# Substitutions in a minibinder against a COQ10 START domain protein

The target was Coenzyme Q-binding protein COQ10 START domain-containing protein, possibly a single domain of it: MNLFVLRLRIFIMTKVGSRVFIDAPVERVFSRITQHDICNDWLEFVSSARYTTKEKTGVGASAHHWGQVMGRKMEWDGRVIEWAENDCIVWQAISGTPQAMRMKAVNRVENEGNGTRYSLEVEYMPPYSILGRIMDLVMIKRNIRKMVQHSTQNLKRILEQS

The starting binder had 80 residues: DRAKTQETTELLKQMLAVMKQIAQVYKDAANDPGADPDEVDAKIDALFAELAPLWFRVVDLLHELEQEAVAAGKLPPFNN

Co-folded model of the target and the binder:
């Protein structure tokens, strides 16, 4: 087995997203998704999250996460790399288990009628080059897509119940 | 480590066998106009439940083999 070949990186990120209409004002949706220490209430990837910085808003706000994908427990640190009030918040994984590395979550909110169009897009790079790309095609991408879809539906449900 | 390499190879063979079953489920569904999509999805999800732990074990073994090779001077460390 040639470990050098498996270390070759294919610089193609996989992107998986979901969009949902939420019958709530943009400000309420944005306020909810930026309360990251309780994101586990809706974000299926995360079992628990705790801020690791004093500042909890804006670019540079950071958190440690515990979560899982396809039954595999993972831990990672993430950092906000983009914050546009009532528009967009982007989290980037900056350390953690190999399976969590290079994940990025893009959250967008837009006015739509009297409610909000919420979008969640997850970007990631499968590990181990061509082997990881095969597993992404076969299994990983479908599961990540389901988790993203469930997350957007969960957020809709929570915000529409109040 | 020869034992880790042997285990990784055996796991890759098991993964291939499961992947062939997944391909067969899709092939059978494509050839059956009366196939119930929920039943097809359930079969696929069951096979993913078999495949995922094999993949994660392979990922862990490859990571350990990389660390050993780096420590032995046979591979450079990762740099980001």
């Amino acid at each position: 087995m040639n470990l050098f070949v498996l270390r070759l990186r294919i610089f193609i990120m996989t992107k998986v997203g979901s969009r949902v209409f939420i019958d709530a004002p943009v400000e309420r949706v944005f306020s909810r998704i930026t309360q990251h220490d309780i994101c586990n209430d809706w974000l299926e990837f995360v079992s628990s999250a705790r801020y690791t910085t004093k500042e909890k808003t804006g670019v540079g706000a950071s958190a440690h996460h515990w979560g899982q994908v396809m039954g595999r427990k993972m831990e990672w640190d993430g950092r906000v790399i983009e914050w546009a009030e009532n528009d967009c918040i982007v989290w980037q994984a900056i350390s953690g288990t190999p399976q969590a590395m290079r994940m990025k979550a893009v959250n967008r909110v837009e006015n739509e009628g009297n409610g909000t169009r919420y979008s969640l897009e997850v970007e990631y790079m499968p590990p181990y080059s061509i082997l990881g790309r095969i597993m992404d095609l076969v299994m990983i991408k479908r599961n990540i897509r389901k988790m993203v879809q469930h997350s957007t539906q969960n957020l809709k449900r929570i915000l529409e119940q109040s | 480590d020869r034992a880790k390499t042997q285990e990784t190879t055996e796991l890759l063979k098991q993964m291939l066998a499961v992947m062939k079953q997944i391909a067969q489920v899709y092939k059978d569904a494509a050839n059956d106009p009366g196939a119930d999509p929920d039943e097809v999805d359930a079969k696929i999800d069951a096979l993913f439940a078999e495949l995922a732990p094999l993949w994660f074990r392979v990922v862990d073994l490859l990571h350990e083999l990389e660390q050993e090779a780096v420590a032995a001077g046979k591979l450079p460390p990762f740099n980001n």

The site on the target included an N-terminal stretch (Met1 to Arg9), strand residue Arg72 with nearby Met70, and a run from Tyr128 through the hydrophobic helical face around Met135 and Met139 to basic Arg142 and Lys146. The binder met it with two helices and a C-terminal loop. All structures and outcomes here came from prediction, not measurement, and real binding may differ.

## 1. Thr8 to Val

Changing Thr8 to Val, in the binder's first helix, left computed binding about level. Threonine had packed against target Met1. Valine, similar in shape but lacking the hydroxyl, only grazed it, while binder Thr5 took up the contact, perhaps compensating. The starting design remained the current lead.

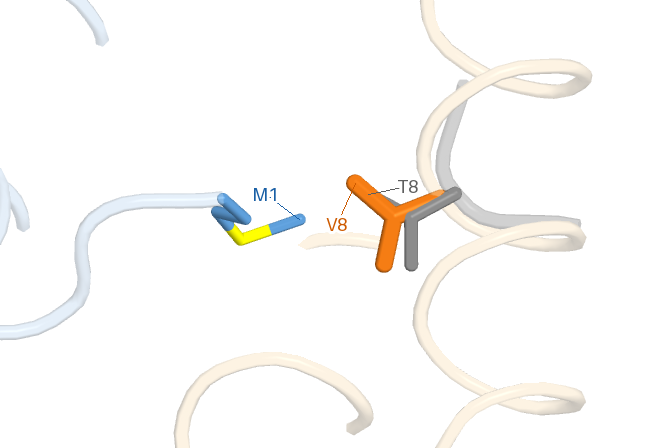
Thr8 to Val beside target Met1, with the old side chain gray, the new one orange and target residues blue. Dashes in these pictures mark polar contacts in a single prediction; the text goes by what most predictions agree on, which may be fewer bonds.

## 2. Asp60 to Gln

Replacing Asp60 with Gln, in the second helix, was predicted to diminish binding sharply. Aspartate had formed a salt bridge with target Arg72, which a neutral amide cannot do. That loss may have mattered, but the variant could not be placed reliably on the target, and it was dropped.

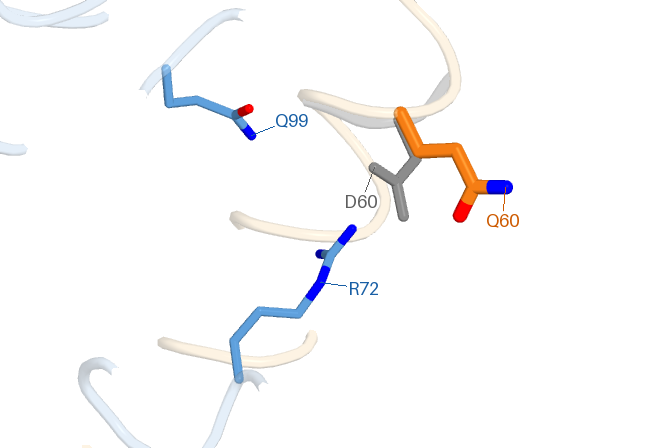
Asp60 to Gln, with target Arg72 and Gln99.

## 3. Asp1 to Asn, Thr8 to Val and Phe78 to Glu

With Asp1 to Asn, Thr8 to Val and Phe78 to Glu together, computed binding went up. Binder position 1, at the flexible terminus, made no stable contact either way, and Val8 again only grazed target Met1. In the C-terminal loop, Phe78 had brushed target Arg7, whereas glutamate lay against it and formed salt bridges with Arg7 and Arg9. Charge pairing is a plausible cause, though this substitution was never tested alone. All three were carried forward in the new lead.

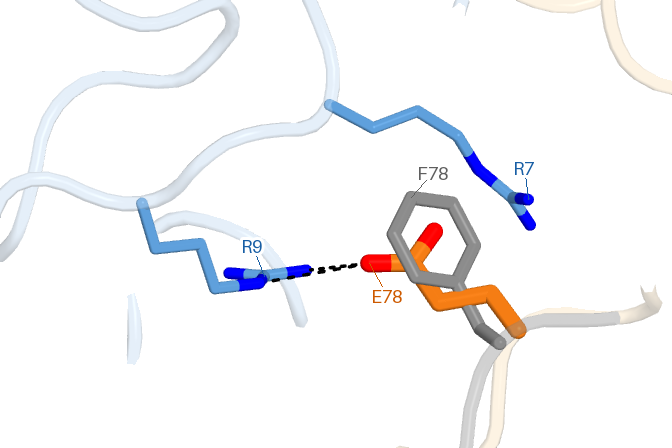
Phe78 to Glu, with target Arg7 and Arg9.

## 4. Glu66 to Tyr

The Glu66 to Tyr variant scored far below the current lead. Late in the second helix, glutamate had packed and paired its charge with target Arg7 while hydrogen bonding to Tyr128. Tyrosine held no lasting contact, suggesting that a bulky neutral ring could not stand in for the acid. Glu66 stayed.

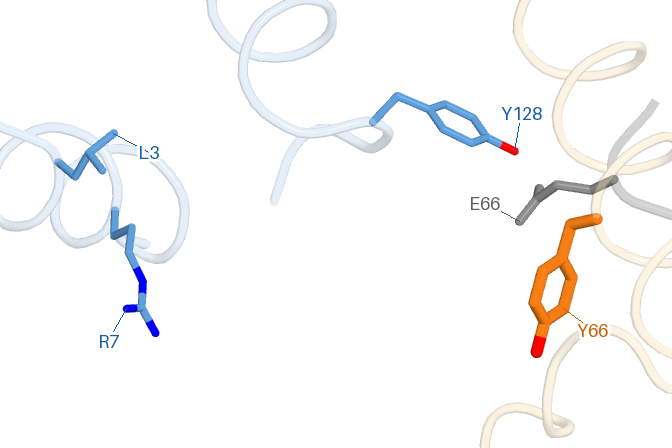
Glu66 to Tyr, with target Leu3, Arg7 and Tyr128.

## 5. Leu62 to Met

Exchanging Leu62 for Met gave a variant predicted to bind worse. From the second helix, leucine had nestled against target Met1, Leu6 and Tyr128. The unbranched methionine lost Met1, and binder Glu66 lost its hydrogen bond to Tyr128. New packing elsewhere, including binder Lys74 against target Leu3, evidently did not compensate, so leucine was kept.

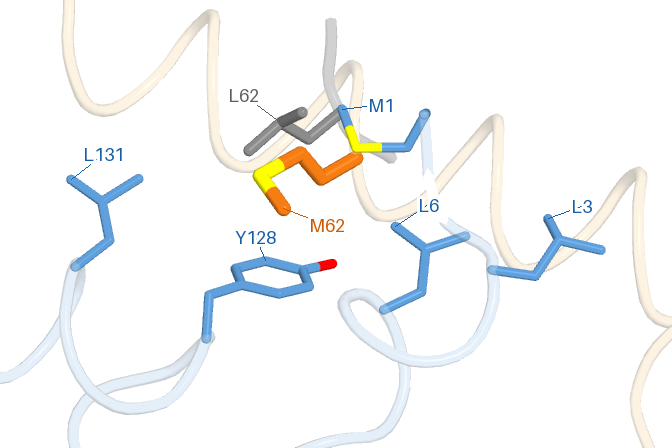
Leu62 to Met among target Met1, Leu3, Leu6, Tyr128 and Leu131.

## 6. Leu62 to Val

Leu62 to Val was inferior by the score and was set aside. The shorter side chain also kept target Leu6 and Tyr128 but missed Met1. Binder Val59 gained a backbone hydrogen bond with Tyr128, while Glu66 again lost its bond to that residue. Leucine's particular shape, beyond its hydrophobicity, seemed to suit this spot.

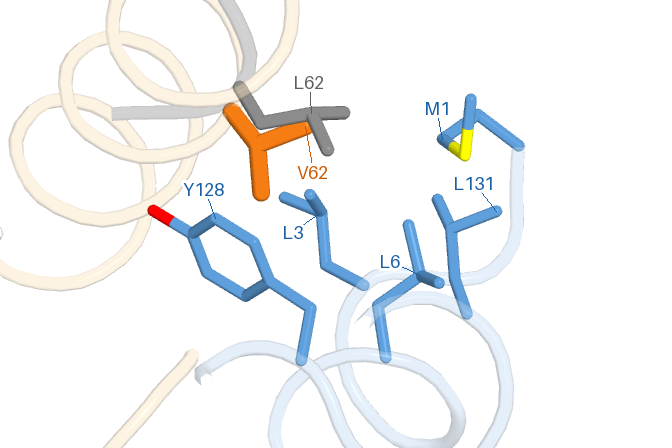
Leu62 to Val among target Met1, Leu3, Leu6, Tyr128 and Leu131.

## 7. Ala52 to Val

When Ala52, midway along the second helix, became Val, computed binding went down. Both residues rested against target Met139, so the contacts offered no explanation. Valine's extra bulk or weaker helix preference might have been responsible. Alanine was retained.

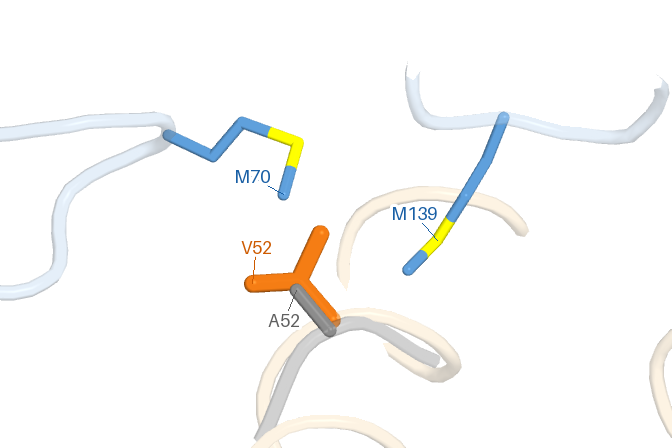
Ala52 to Val, with target Met70 and Met139.

## 8. Leu75 to Lys

Leu75 to Lys, in the C-terminal loop, scored below the current lead and was discarded. Leucine had lain against target Phe4 and Arg7. Lysine found no steady partner, and binder Glu78 lost its salt bridge to target Arg9. A positive charge probably made a poor replacement for a hydrophobic anchor near these arginines.

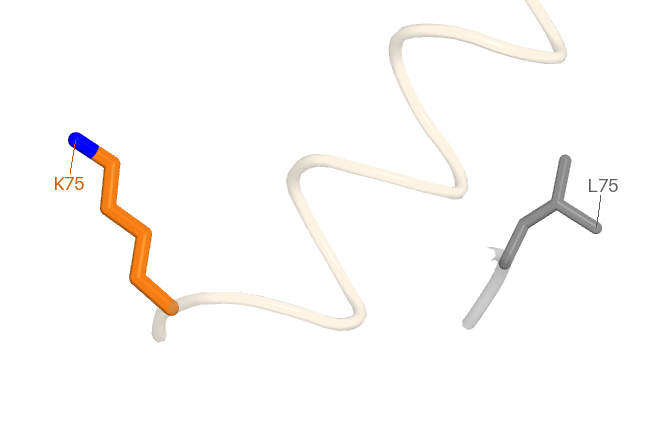
Leu75 to Lys, with the old binder overlaid on the new pose and no target residue near enough to draw.

## 9. Phe56 to Met

Substituting Met for Phe56, in the second helix, greatly diminished predicted binding. The ring had packed against target Met70 and Arg72, and a flat aromatic face may suit those long side chains better than a flexible one does. The variant's placement was too uncertain to confirm this. Phe56 remained.

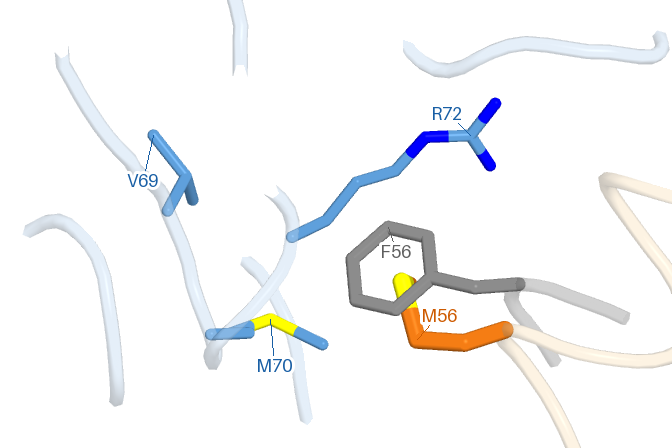
Phe56 to Met, with target Val69, Met70 and Arg72.

## 10. Asp60 to Tyr

Asp60 to Tyr was predicted to bind much worse, and the lead stood. The salt bridge to target Arg72 disappeared, and tyrosine made no stable contact in its place. Like the glutamine result, this pointed to a need for negative charge here.

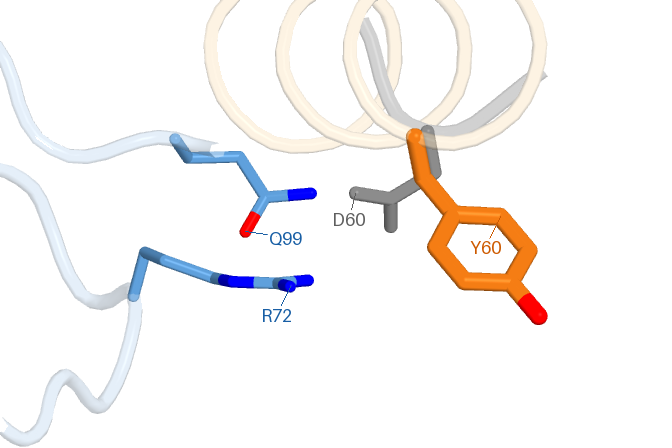
Asp60 to Tyr, with target Arg72 and Gln99.

## 11. Ile22 to Thr

Ile22 to Thr, in the first helix, was predicted to boost binding. Isoleucine had only skimmed target Val138, and the smaller, more polar threonine made no steady contact. However, binder Asp41 gained a backbone hydrogen bond with target Arg142 and a salt bridge with Lys146. The benefit may thus have been indirect, through a small shift in how the helices sat. This variant became the current lead.

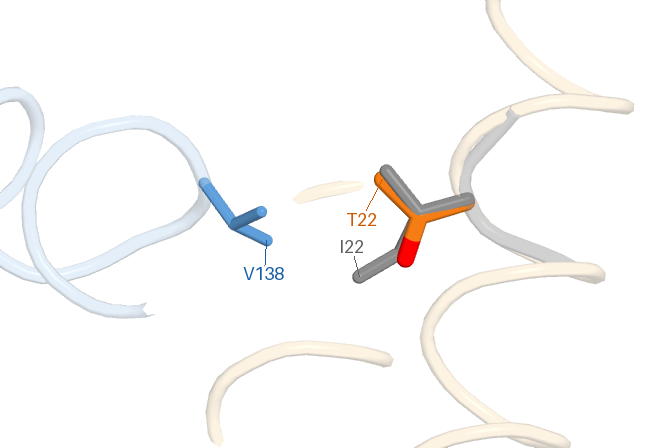
Ile22 to Thr beside target Val138.

## 12. Asp60 to Glu

Lengthening Asp60 to Glu sent computed binding down, so aspartate stayed. The salt bridge with target Arg72 survived, leaving no lost contact to blame. The drop was milder than with glutamine or tyrosine, suggesting that charge mattered most but that aspartate's shorter reach also fitted better.

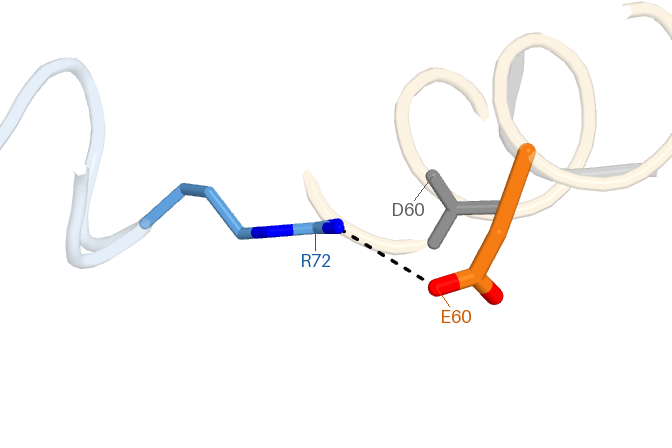
Asp60 to Glu beside target Arg72.

## 13. Phe48 to Asp

The Phe48 to Asp variant was superior by the score. This second-helix ring had packed against target Val138, Met139 and Arg142. Aspartate gave up Val138 but kept Met139, formed a salt bridge with Arg142 and hydrogen bonded to Asn143. Binder Trp55 also gained packing against target Pro127. Where the hydrophobic face met polar residues, a small acid apparently served better than a large ring. This became the new lead.

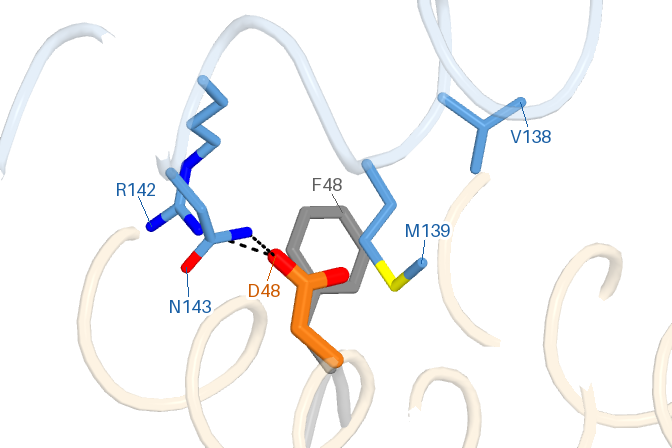
Phe48 to Asp, with target Val138, Met139, Arg142 and Asn143.

## 14. Pro76 to Glu

Pro76 to Glu, in the C-terminal loop, scored about even with the current lead. The backbone hydrogen bond to target Arg7 persisted, but proline's packing against Phe4 was lost. Binder Glu78 regained a salt bridge with Arg7, absent in the lead by then, which may have balanced the loss. Proline was kept.

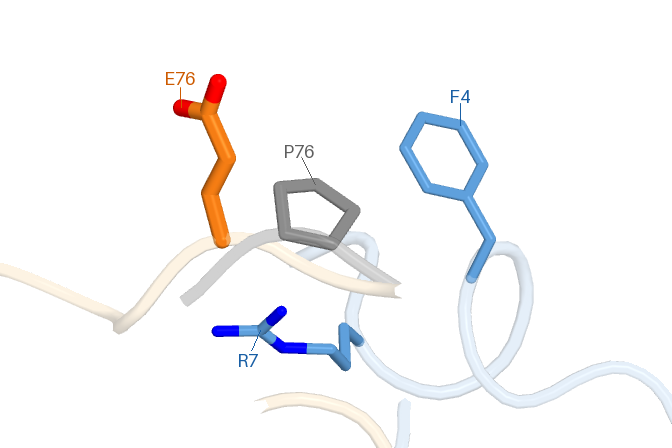
Pro76 to Glu, with target Phe4 and Arg7.

## 15. Glu66 to Asp

Shortening Glu66 to Asp made little difference to computed binding, and it was not adopted. Aspartate kept the salt bridge with target Arg7 but lost the packing against it and the hydrogen bond to Tyr128. Taken with the tyrosine variant, this implied that charge pairing was the position's main contribution.

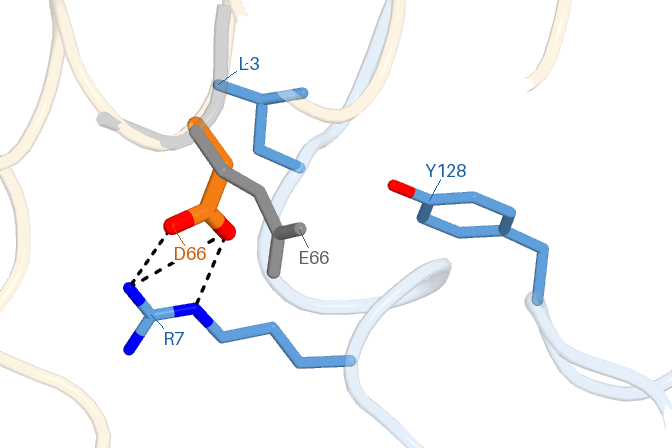
Glu66 to Asp, with target Leu3, Arg7 and Tyr128.

## The final design and the target's preferences

The best design, variant 13, carried Asn1, Val8, Thr22, Asp48 and Glu78, and scored far above the start with a confidently predicted interface.

Its sequence was: NRAKTQEVTELLKQMLAVMKQTAQVYKDAANDPGADPDEVDAKIDALDAELAPLWFRVVDLLHELEQEAVAAGKLPPENN

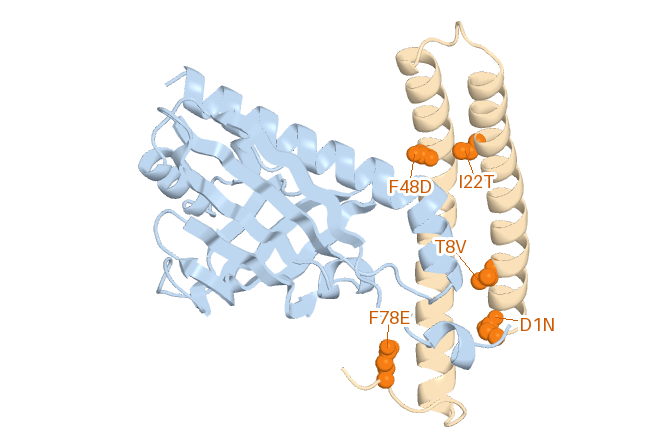
The final complex, with the target pale blue, the binder pale orange and side chains that differ from the start as orange spheres.

The predictions favored a hydrophobic center flanked by acids. Binder Leu12, Met15, Met19, Leu51 and Trp55 covered the target's face from Leu131 to Ile140, though none was varied. Among tested positions, the preference was for small Ala52 against target Met139, aromatic Phe56 against Met70 and Arg72, Leu62 against Met1, Leu6 and Tyr128, and Leu75 against Phe4 and Arg7.

Acids were favored opposite the target's arginines: aspartate specifically at binder position 60 for Arg72, either acid at 66 for Arg7, and aspartate at 48, joining Asp41 and Asp45 around target Arg142 and Lys146. Binder Glu78 near target Arg9 fitted this pattern, with less direct evidence. Away from the main contacts, threonine was preferred to isoleucine at binder position 22.

The predictions argued most strongly against neutral replacements for binder Asp60 or Glu66 and against losing the Phe56 ring. They also disfavored reshaping Leu62, enlarging Ala52 and placing a positive charge at position 75.